# Shaping a minibinder for a YgiT-type zinc finger protein

A lone phenylalanine sits among leucines on the helical side of this site, next to a strand and several arginines. The target is a bacterial YgiT-type zinc finger protein, possibly a single domain of it.

Target sequence: MPKKTKSSKPAACGSCGGTDLVRRITTYPVMLTGDLEGRQIDVGRVALHQCRACGHMMPTPAGQAKVDRLVERGIELFRDLGGPRPPAGA

Starting minibinder, 63 residues: NVYFAENEKELREALKKGKNVIALDPAGFAYYILSEEELEKLDYIFIFDKKSGRRYFMAFPKQ

The predicted pose of the binder on its target:
């Protein structure tokens, strides 16, 4: 489904169930897992809804697309800087 | 494909030329150096590497 007609706002917080959600443009943290465990990527200026009760952040569809692109790019550049190595001597 | 900036001047000049830039940013200096207007023209991330204790600012000009 390529497009929703109207709403990008969730009905409730995905973490605590609260309904007091605020639209923000702010830094969104992504904790990496697997072979990159112990790394965190903070993506700047992400459109999201934040729960005022617990602080949980839920990117809008556009915000999530930005996060996905920049996380992928950041991982590529980090591996080139000599992070976790692939099996080959790249 | 990425310019390694060692100071504020190099960072600004590389970004003006439309280059992708990396800088060590141990205390969030990029936020202190770059204005909000400058940051709005960029896609940017910070990477914190727990194993090395290093933090990087990476920026990708939109133009």
């Amino acid at each position: 489904m390529p497009k929703k007609t109207k709403s990008s706002k969730p009905a409730a917080c995905g973490s605590c169930g609260g309904t007091d959600l605020v639209r923000r443009i702010t830094t969104y943290p992504v904790m990496l897992t697997g072979d990159l465990e112990g790394r965190q990527i903070d993506v700047g200026r992400v459109a999201l809804h934040q729960c005022r009760a617990c602080g949980h952040m839920m990117p809008t569809p556009a915000g999530q697309a930005k996060v996905d692109r920049l996380v992928e790019r950041g991982i590529e550049l980090f591996r080139d800087l000599g992070g976790p190595r692939p099996p080959a001597g790249a | 494909n990425v310019y390694f900036a060692e100071n504020e001047k190099e960072l600004r000049e590389a970004l003006k030329k439309g280059k992708n830039v990396i800088a060590l940013d141990p205390a969030g200096f990029a936020y202190y150096i770059l204005s909000e207007e400058e940051l709005e023209k960029l896609d940017y991330i910070f990477i914190f590497d727990k194993k090395s204790g290093r933090r990087y600012f990476m920026a990708f000009p939109k133009q």

All structures and binding effects here are computed rather than measured.

At the start, the binder's second strand pairs with target Gln40, Asp42 and Gly44, while its second and third strands cover target Leu70, Leu77, Phe78 and Leu81. Each mutant is made from the current lead, the best design so far, and compared with it. Mutations carry forward only when a mutant takes the lead.

## F48L/K50E/F60V

Problem: What if two strand phenylalanines shrink and a loop charge reverses?

Solution: Predicted affinity is lower. Binder positions 48 and 50 keep their backbone hydrogen bonds, but Val60 loses the phenylalanine's contacts with target Leu70, Arg73 and Leu77. Valine is probably too short to cover the helix from the third strand.

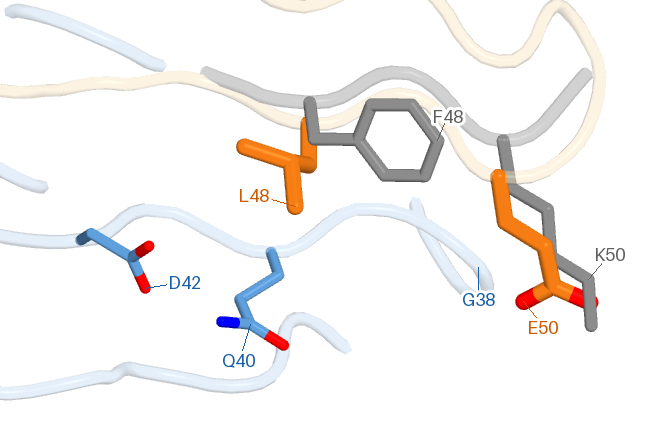
F48L/K50E near target Gly38, Gln40 and Asp42, with old side chains gray, new ones orange and target residues blue. Each close-up shows one of several predicted models, with close polar atoms joined by dashes; the description keeps to bonds found in a majority of the models.

## I22V/E40K/I47N

Problem: How does the binder fare with one isoleucine shortened, another made polar and a helix charge reversed?

Solution: The mutant has lower predicted affinity. Binder Lys40 replaces a salt bridge to target Arg45 with a like charge. Binder Asn47 still meets target Phe78 but loses Ile41 and Gly74. Both repulsion and an amide in nonpolar surroundings could contribute.

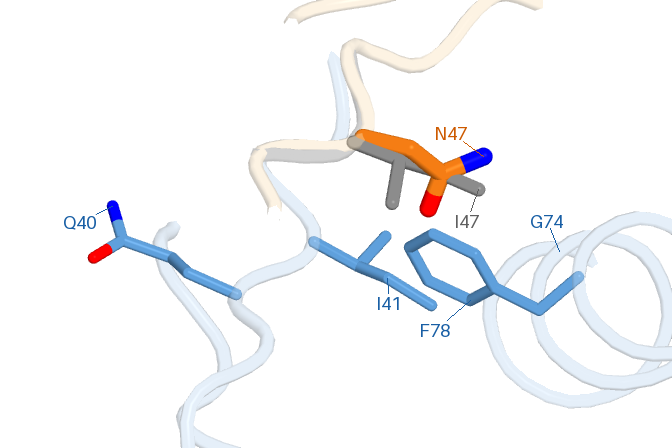
I47N with target Gln40, Ile41, Gly74 and Phe78.

## V2M/Y44T/I45W

Problem: What follows from threonine and tryptophan in the pairing strand, plus methionine near the N-terminus?

Solution: Predicted affinity is far lower, and the binder cannot be placed reliably. Its Tyr44 normally lies against target Gly44 and Arg45, and its Ile45 against target Ile41, Val43 and Leu70. Threonine may cover too little, while tryptophan may overfill its space.

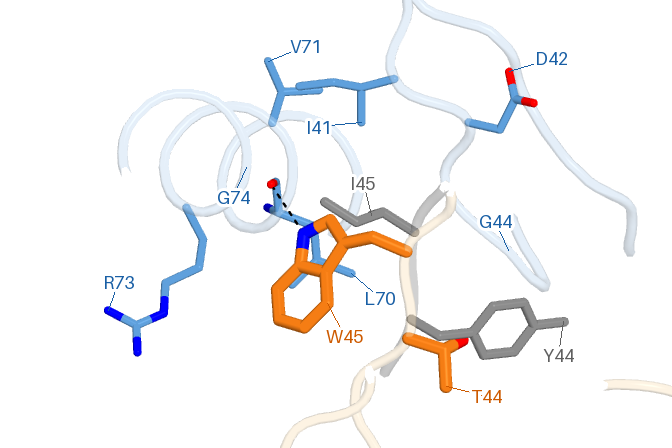
I45W/Y44T with target Ile41, Gly44, Leu70 and Gly74.

## Y44L/K50Y/F60Y

Problem: What if one tyrosine leaves the pairing strand and two appear elsewhere?

Solution: Much lower affinity is predicted, with no dependable structure of the complex. In the current lead, these positions touch target Gly44 and Arg45, Gly38, and the helix, respectively. Losing the binder's Tyr44 ring is again a suspect, though it is not isolated.

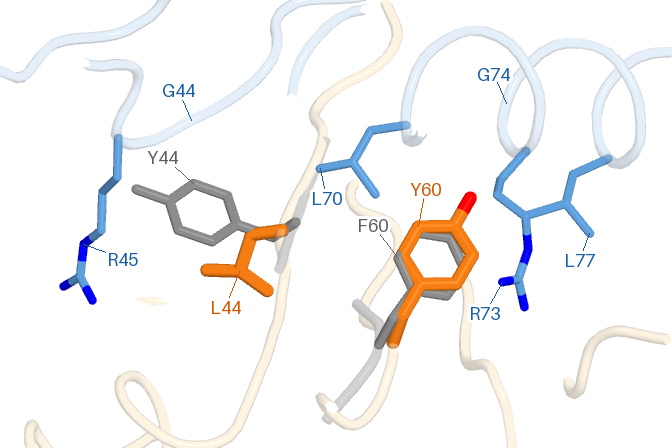
Y44L/F60Y with target Gly44, Arg45, Leu70 and Arg73.

## I45F/I47A/F48I

Problem: What does redistributing bulk along the pairing strand do?

Solution: Predicted affinity is higher, and this mutant becomes the current lead. Binder Phe45 retains target Ile41 and Leu70, gives up Val43, and reaches Arg73 and Gly74. Binder Ala47 keeps only target Phe78, so the new ring may use space that alanine frees. Binder Ile48 also adds packing against target Gln40, and no one mutation can claim the gain.

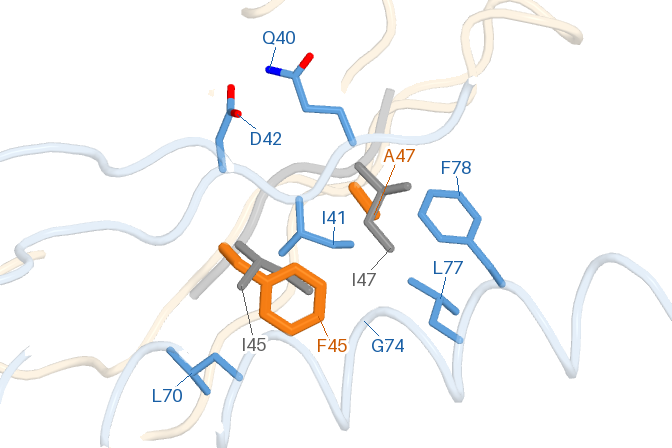
I45F/I47A with target Ile41, Leu70, Gly74 and Phe78.

## L39Y/F46N/M58E

Problem: What happens when three nonpolar side chains give way to more polar ones?

Solution: Modelled affinity is lower, although the contacts change too little to explain it. Binder Asn46 keeps the backbone bond to target Asp42, and positions 39 and 58 remain marginal. One possible cost is binder Glu58 bringing a charge near target Leu77.

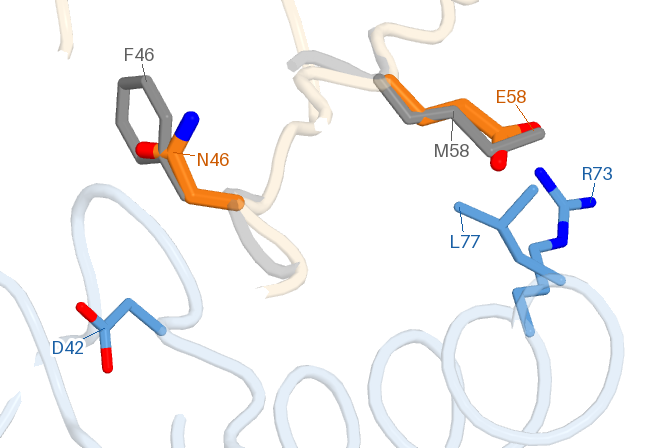
F46N/M58E with target Asp42, Arg73 and Leu77.

## L39E/Y44V/F46V

Problem: How do two strand valines and a helix glutamate perform?

Solution: Predicted affinity is far lower. Binder Glu39 gains a salt bridge to target Arg45, but binder Val44 loses the tyrosine's packing and its backbone bond to target Gly44. The whole binder shifts, suggesting that an added ion pair cannot make up for loosening this end of the strand.

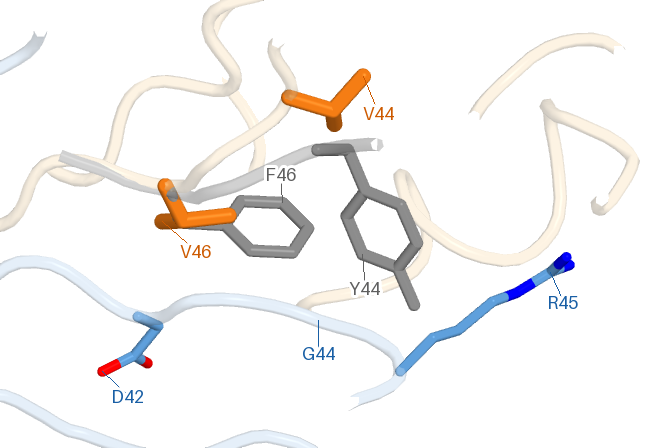
Y44V/F46V with target Asp42, Gly44 and Arg45.

## L39I/D43S/I48L

Problem: What if a strand aspartate becomes serine, alongside two swaps between leucine and isoleucine?

Solution: This gives lower predicted affinity. In the current lead, binder Asp43 forms salt bridges with target Lys66 and Arg69, which neutral serine cannot do. That is a likely cost, though binder Leu48 also stops packing against target Gln40. Binder Ile39 gains closer contact with target Arg45.

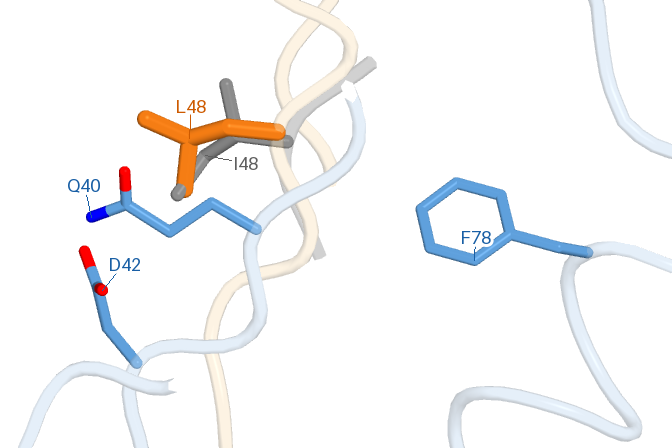
I48L with target Gln40, Asp42 and Phe78.

## E40N/Y44G/Y56K

Problem: What comes of replacing two strand tyrosines and neutralizing a helix glutamate?

Solution: Predicted affinity is much lower, and no convincing arrangement emerges. The replaced side chains had covered target Gly44, Arg45, Leu77 and Leu81. Glycine offers no side chain and tends to weaken strands, while lysine is probably a poor partner for leucines.

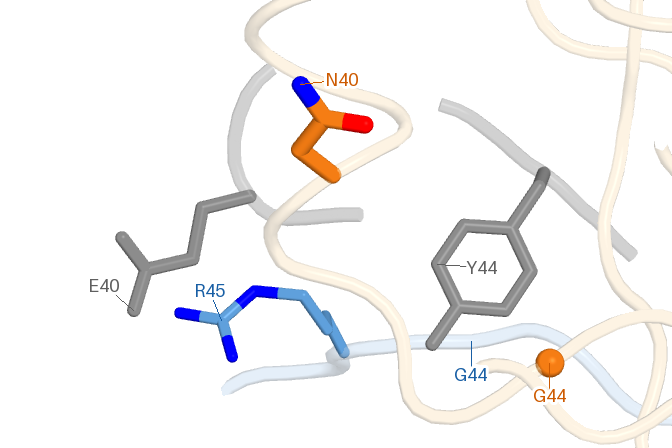
Y44G/E40N laid onto the earlier design's pose, with target Gly44 and Arg45.

## I22L/I48Y/K50S

Problem: What if two strand isoleucines change and a loop lysine becomes serine?

Solution: Higher predicted affinity makes this the current lead. Binder Ser50 loses lysine's hydrogen bond to target Gln40 but nestles against Gly38 and adds a bond to its backbone, which may secure the loop. Binder Leu22 preserves contact with target Leu77, and binder Tyr48 keeps the backbone bond to target Gln40 without isoleucine's packing.

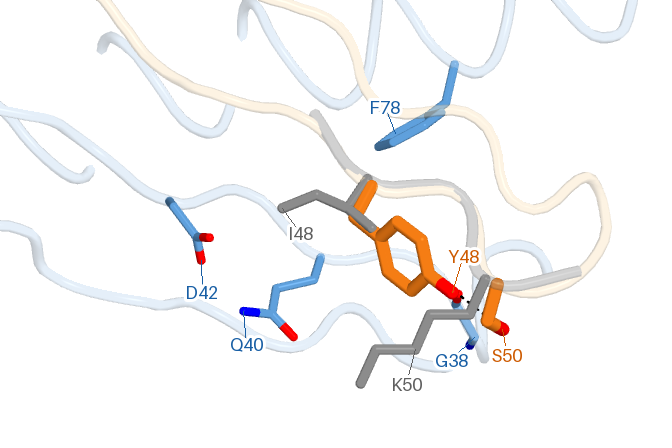
I48Y/K50S with target Gly38, Gln40, Asp42 and Phe78.

## E40Y/Y48V/D49E

Problem: What results from removing one acid, lengthening another and putting valine in the pairing strand?

Solution: Far lower affinity is predicted, and the binder's placement becomes uncertain. In the current lead, binder Glu40 and Asp49 form salt bridges with target Arg45 and Arg39, respectively. Tyrosine removes one charge and glutamate may misplace the other, plausibly loosening both ends of the pairing.

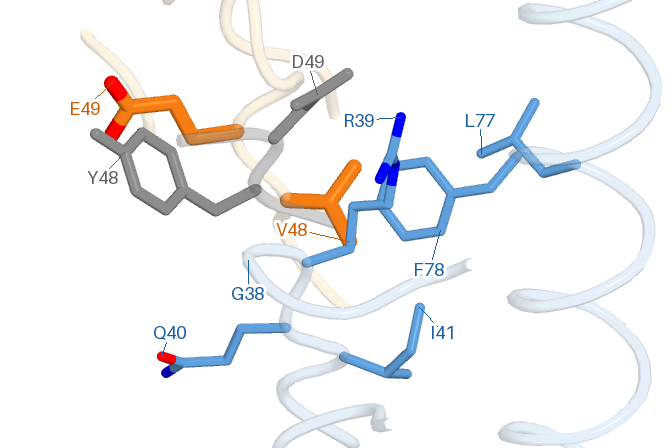
Y48V/D49E laid onto the earlier design's pose, with target Arg39, Gln40 and Phe78.

## L22I/D49A/Y56N

Problem: How does the binder respond to one mutation in each of its strands?

Solution: Its predicted affinity is much lower, with no trustworthy complex to inspect. Binder Ala49 cannot form a salt bridge to target Arg39, and binder Asn56 lacks the ring that rested on target Leu81. Either seems a likelier cause than restoring the binder's original Ile22.

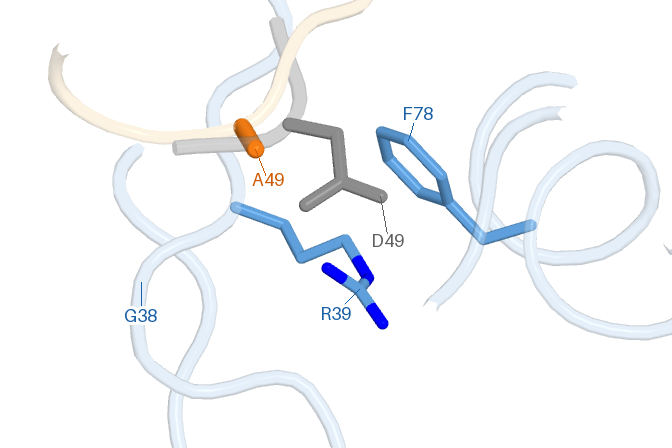
D49A with target Gly38, Arg39 and Phe78.

## R12K/Y32R/I33V

Problem: What do three mutations in the binder's first two helices bring?

Solution: Predicted affinity is higher, so all three enter the current lead. None of these positions touches the target consistently, before or after, and the contacts do not explain the gain.

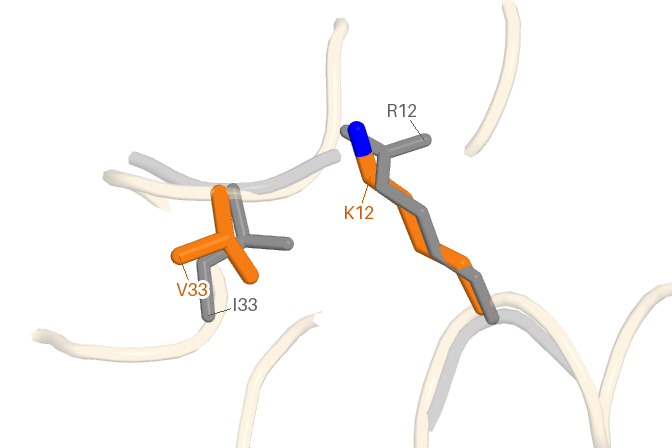
R12K/I33V, with no target residue close enough to draw.

## E40Y/Y56I/F60Y

Problem: What if a helix gains a tyrosine while the third strand loses one and gains another?

Solution: Computed affinity is lower. Binder Ile56 only grazes target Leu81, which tyrosine covered, and binder Tyr40 meets target Arg45 without a complementary charge. Binder Leu22 and Arg55 also lose their contacts with target Leu77 and Asp42. These changes look more costly than binder Tyr60, which retains target Leu70 and Arg73.

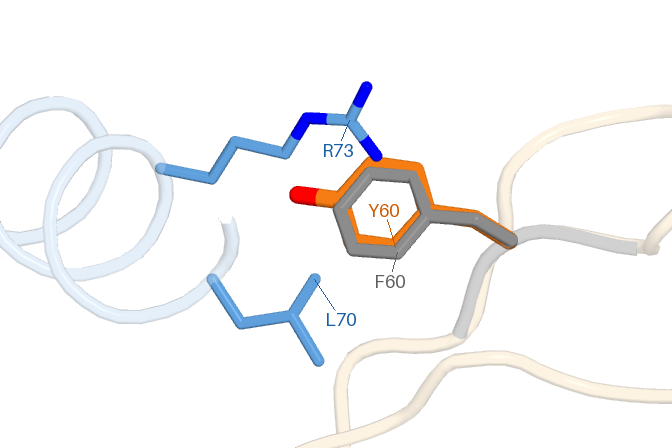
F60Y with target Leu70 and Arg73.

## Y31F/Y48F/R55S

Problem: What is the effect of removing two tyrosine hydroxyls and a strand arginine?

Solution: Predicted affinity is about the same, and the current lead stays. The binder loses its Tyr31 hydrogen bond to target Thr27 and its Arg55 salt bridge to target Asp42, suggesting that neither is essential. Binder Phe48 maintains the backbone pairing.

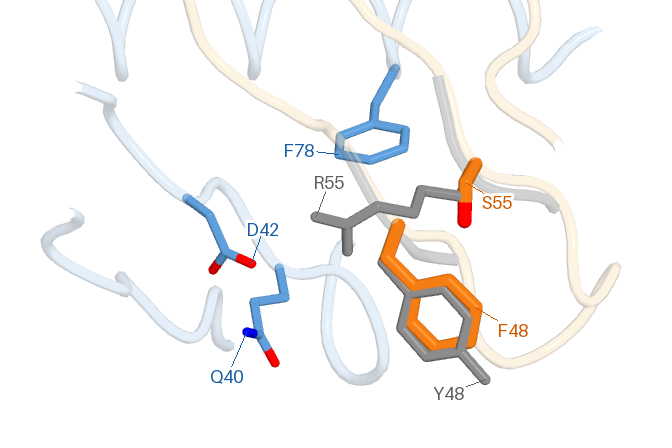
Y48F/R55S with target Gln40, Asp42 and Phe78.

## N20I/Y48W/M58N

Problem: How do a loop isoleucine, a larger strand ring and a third-strand asparagine combine?

Solution: They give far lower predicted affinity, which the contacts do little to explain. Binder Trp48 adds packing against target Gln40, while binder positions 20 and 58 still only brush the helix. Replacing Met58 with a polar residue might disturb the binder's own packing.

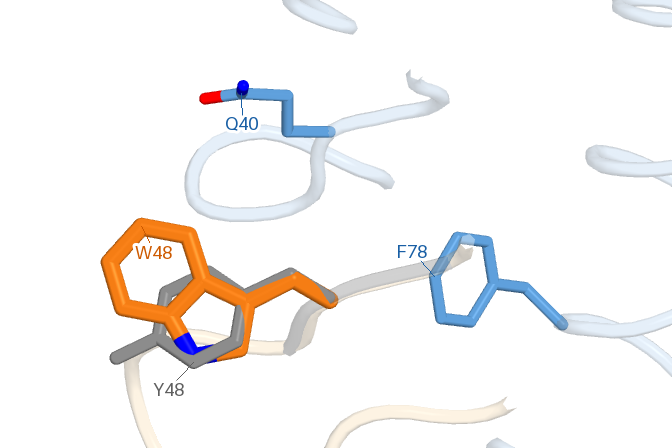
Y48W with target Gln40 and Phe78.

## E36R/Y48A/F60Y

Problem: What if one strand ring disappears, another gains a hydroxyl and a helix charge reverses?

Solution: Predicted affinity is essentially unchanged, leaving the current lead in place. Binder Ala48 still bonds to target Gln40 through the backbone, so a large side chain appears optional there. Binder Tyr60 retains target Leu70 and Arg73, and binder position 36 loses only a glancing contact with target Arg45.

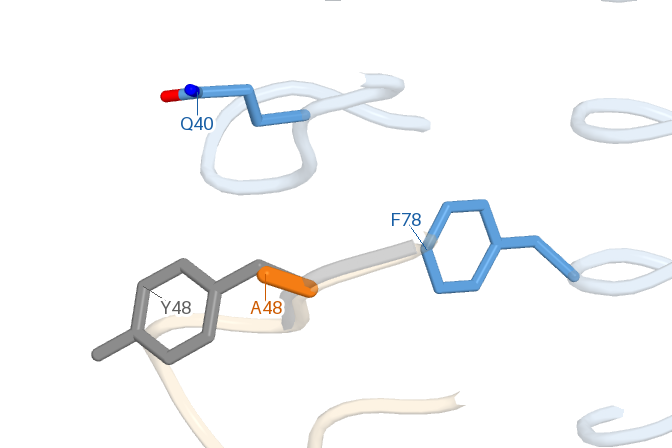
Y48A with target Gln40 and Phe78.

## D43E/F45L/M58F

Problem: What happens when an acid lengthens and a phenylalanine moves from the second strand to the third?

Solution: Lower affinity is predicted. Binder Glu43 keeps the salt bridge to target Arg69 but not Lys66, and binder Leu45 loses the ring's reach to target Arg73 and Leu77. Binder Phe58 picks up target Leu77, apparently without making up the difference.

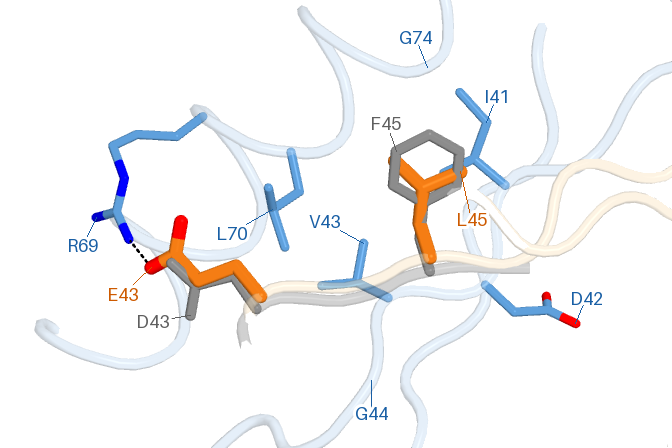
F45L/D43E with target Ile41, Arg69, Leu70 and Gly74.

## V2L/L22M/E40D

Problem: How do conservative swaps in a loop, a strand and a helix fare?

Solution: Predicted affinity is lower, with no clear cause in the contacts. Binder Asp40 forms a salt bridge with target Arg45 but lacks the packing of the longer glutamate. Binder Met22 still meets target Leu77, while binder position 2 loses a faint contact with target Arg73.

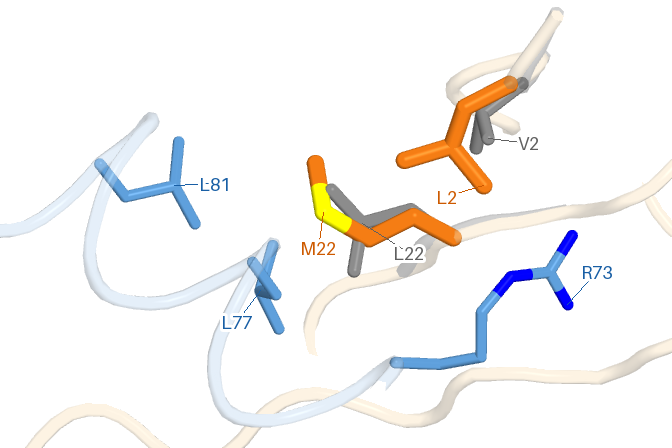
L22M/V2L with target Arg73, Leu77 and Leu81.

## R12K/I22L/Y32R/I33V/I45F/I47A/F48Y/K50S

The best design overall is the R12K/Y32R/I33V mutant, which builds on I45F/I47A/F48I and then I22L/I48Y/K50S. Its predicted affinity is far higher than the starting design's, and its interface is modelled with confidence.

Final sequence: NVYFAENEKELKEALKKGKNVLALDPAGFAYRVLSEEELEKLDYFFAYDSKSGRRYFMAFPKQ

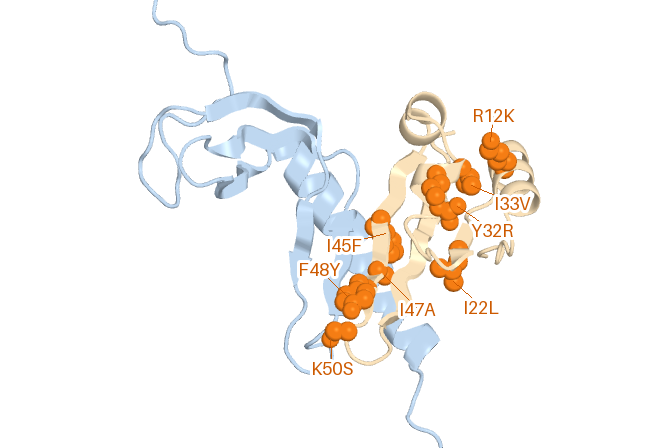
The whole final complex, with the target pale blue, the binder pale orange and side chains that differ from the start as orange spheres.

The predictions favor a binder strand and loop that pair with the target backbone from Gly38 to Gly44. Because mutations come in groups, individual preferences are inferences. Facing the target helix, binder Phe45 works well with a small Ala47. Binder Leu22, Tyr56 and an aromatic ring at 60 cover target Leu77, Leu81 and Leu70, respectively. Binder position 48 mainly supplies backbone and can accept alanine.

Around this core, the predictions favor acids facing the target's basic residues: binder Glu40 for target Arg45, binder Asp43 for target Lys66 and Arg69, and binder Asp49 for target Arg39. Binder Ser50 suits the target backbone at Gly38.

Above all, they favor keeping binder Tyr44, since every mutant lacking it has far lower predicted affinity. They also argue against removing or resizing those three acids, and against giving the binder tryptophan at 45, asparagine at 47, a polar residue at 58 or valine at 60.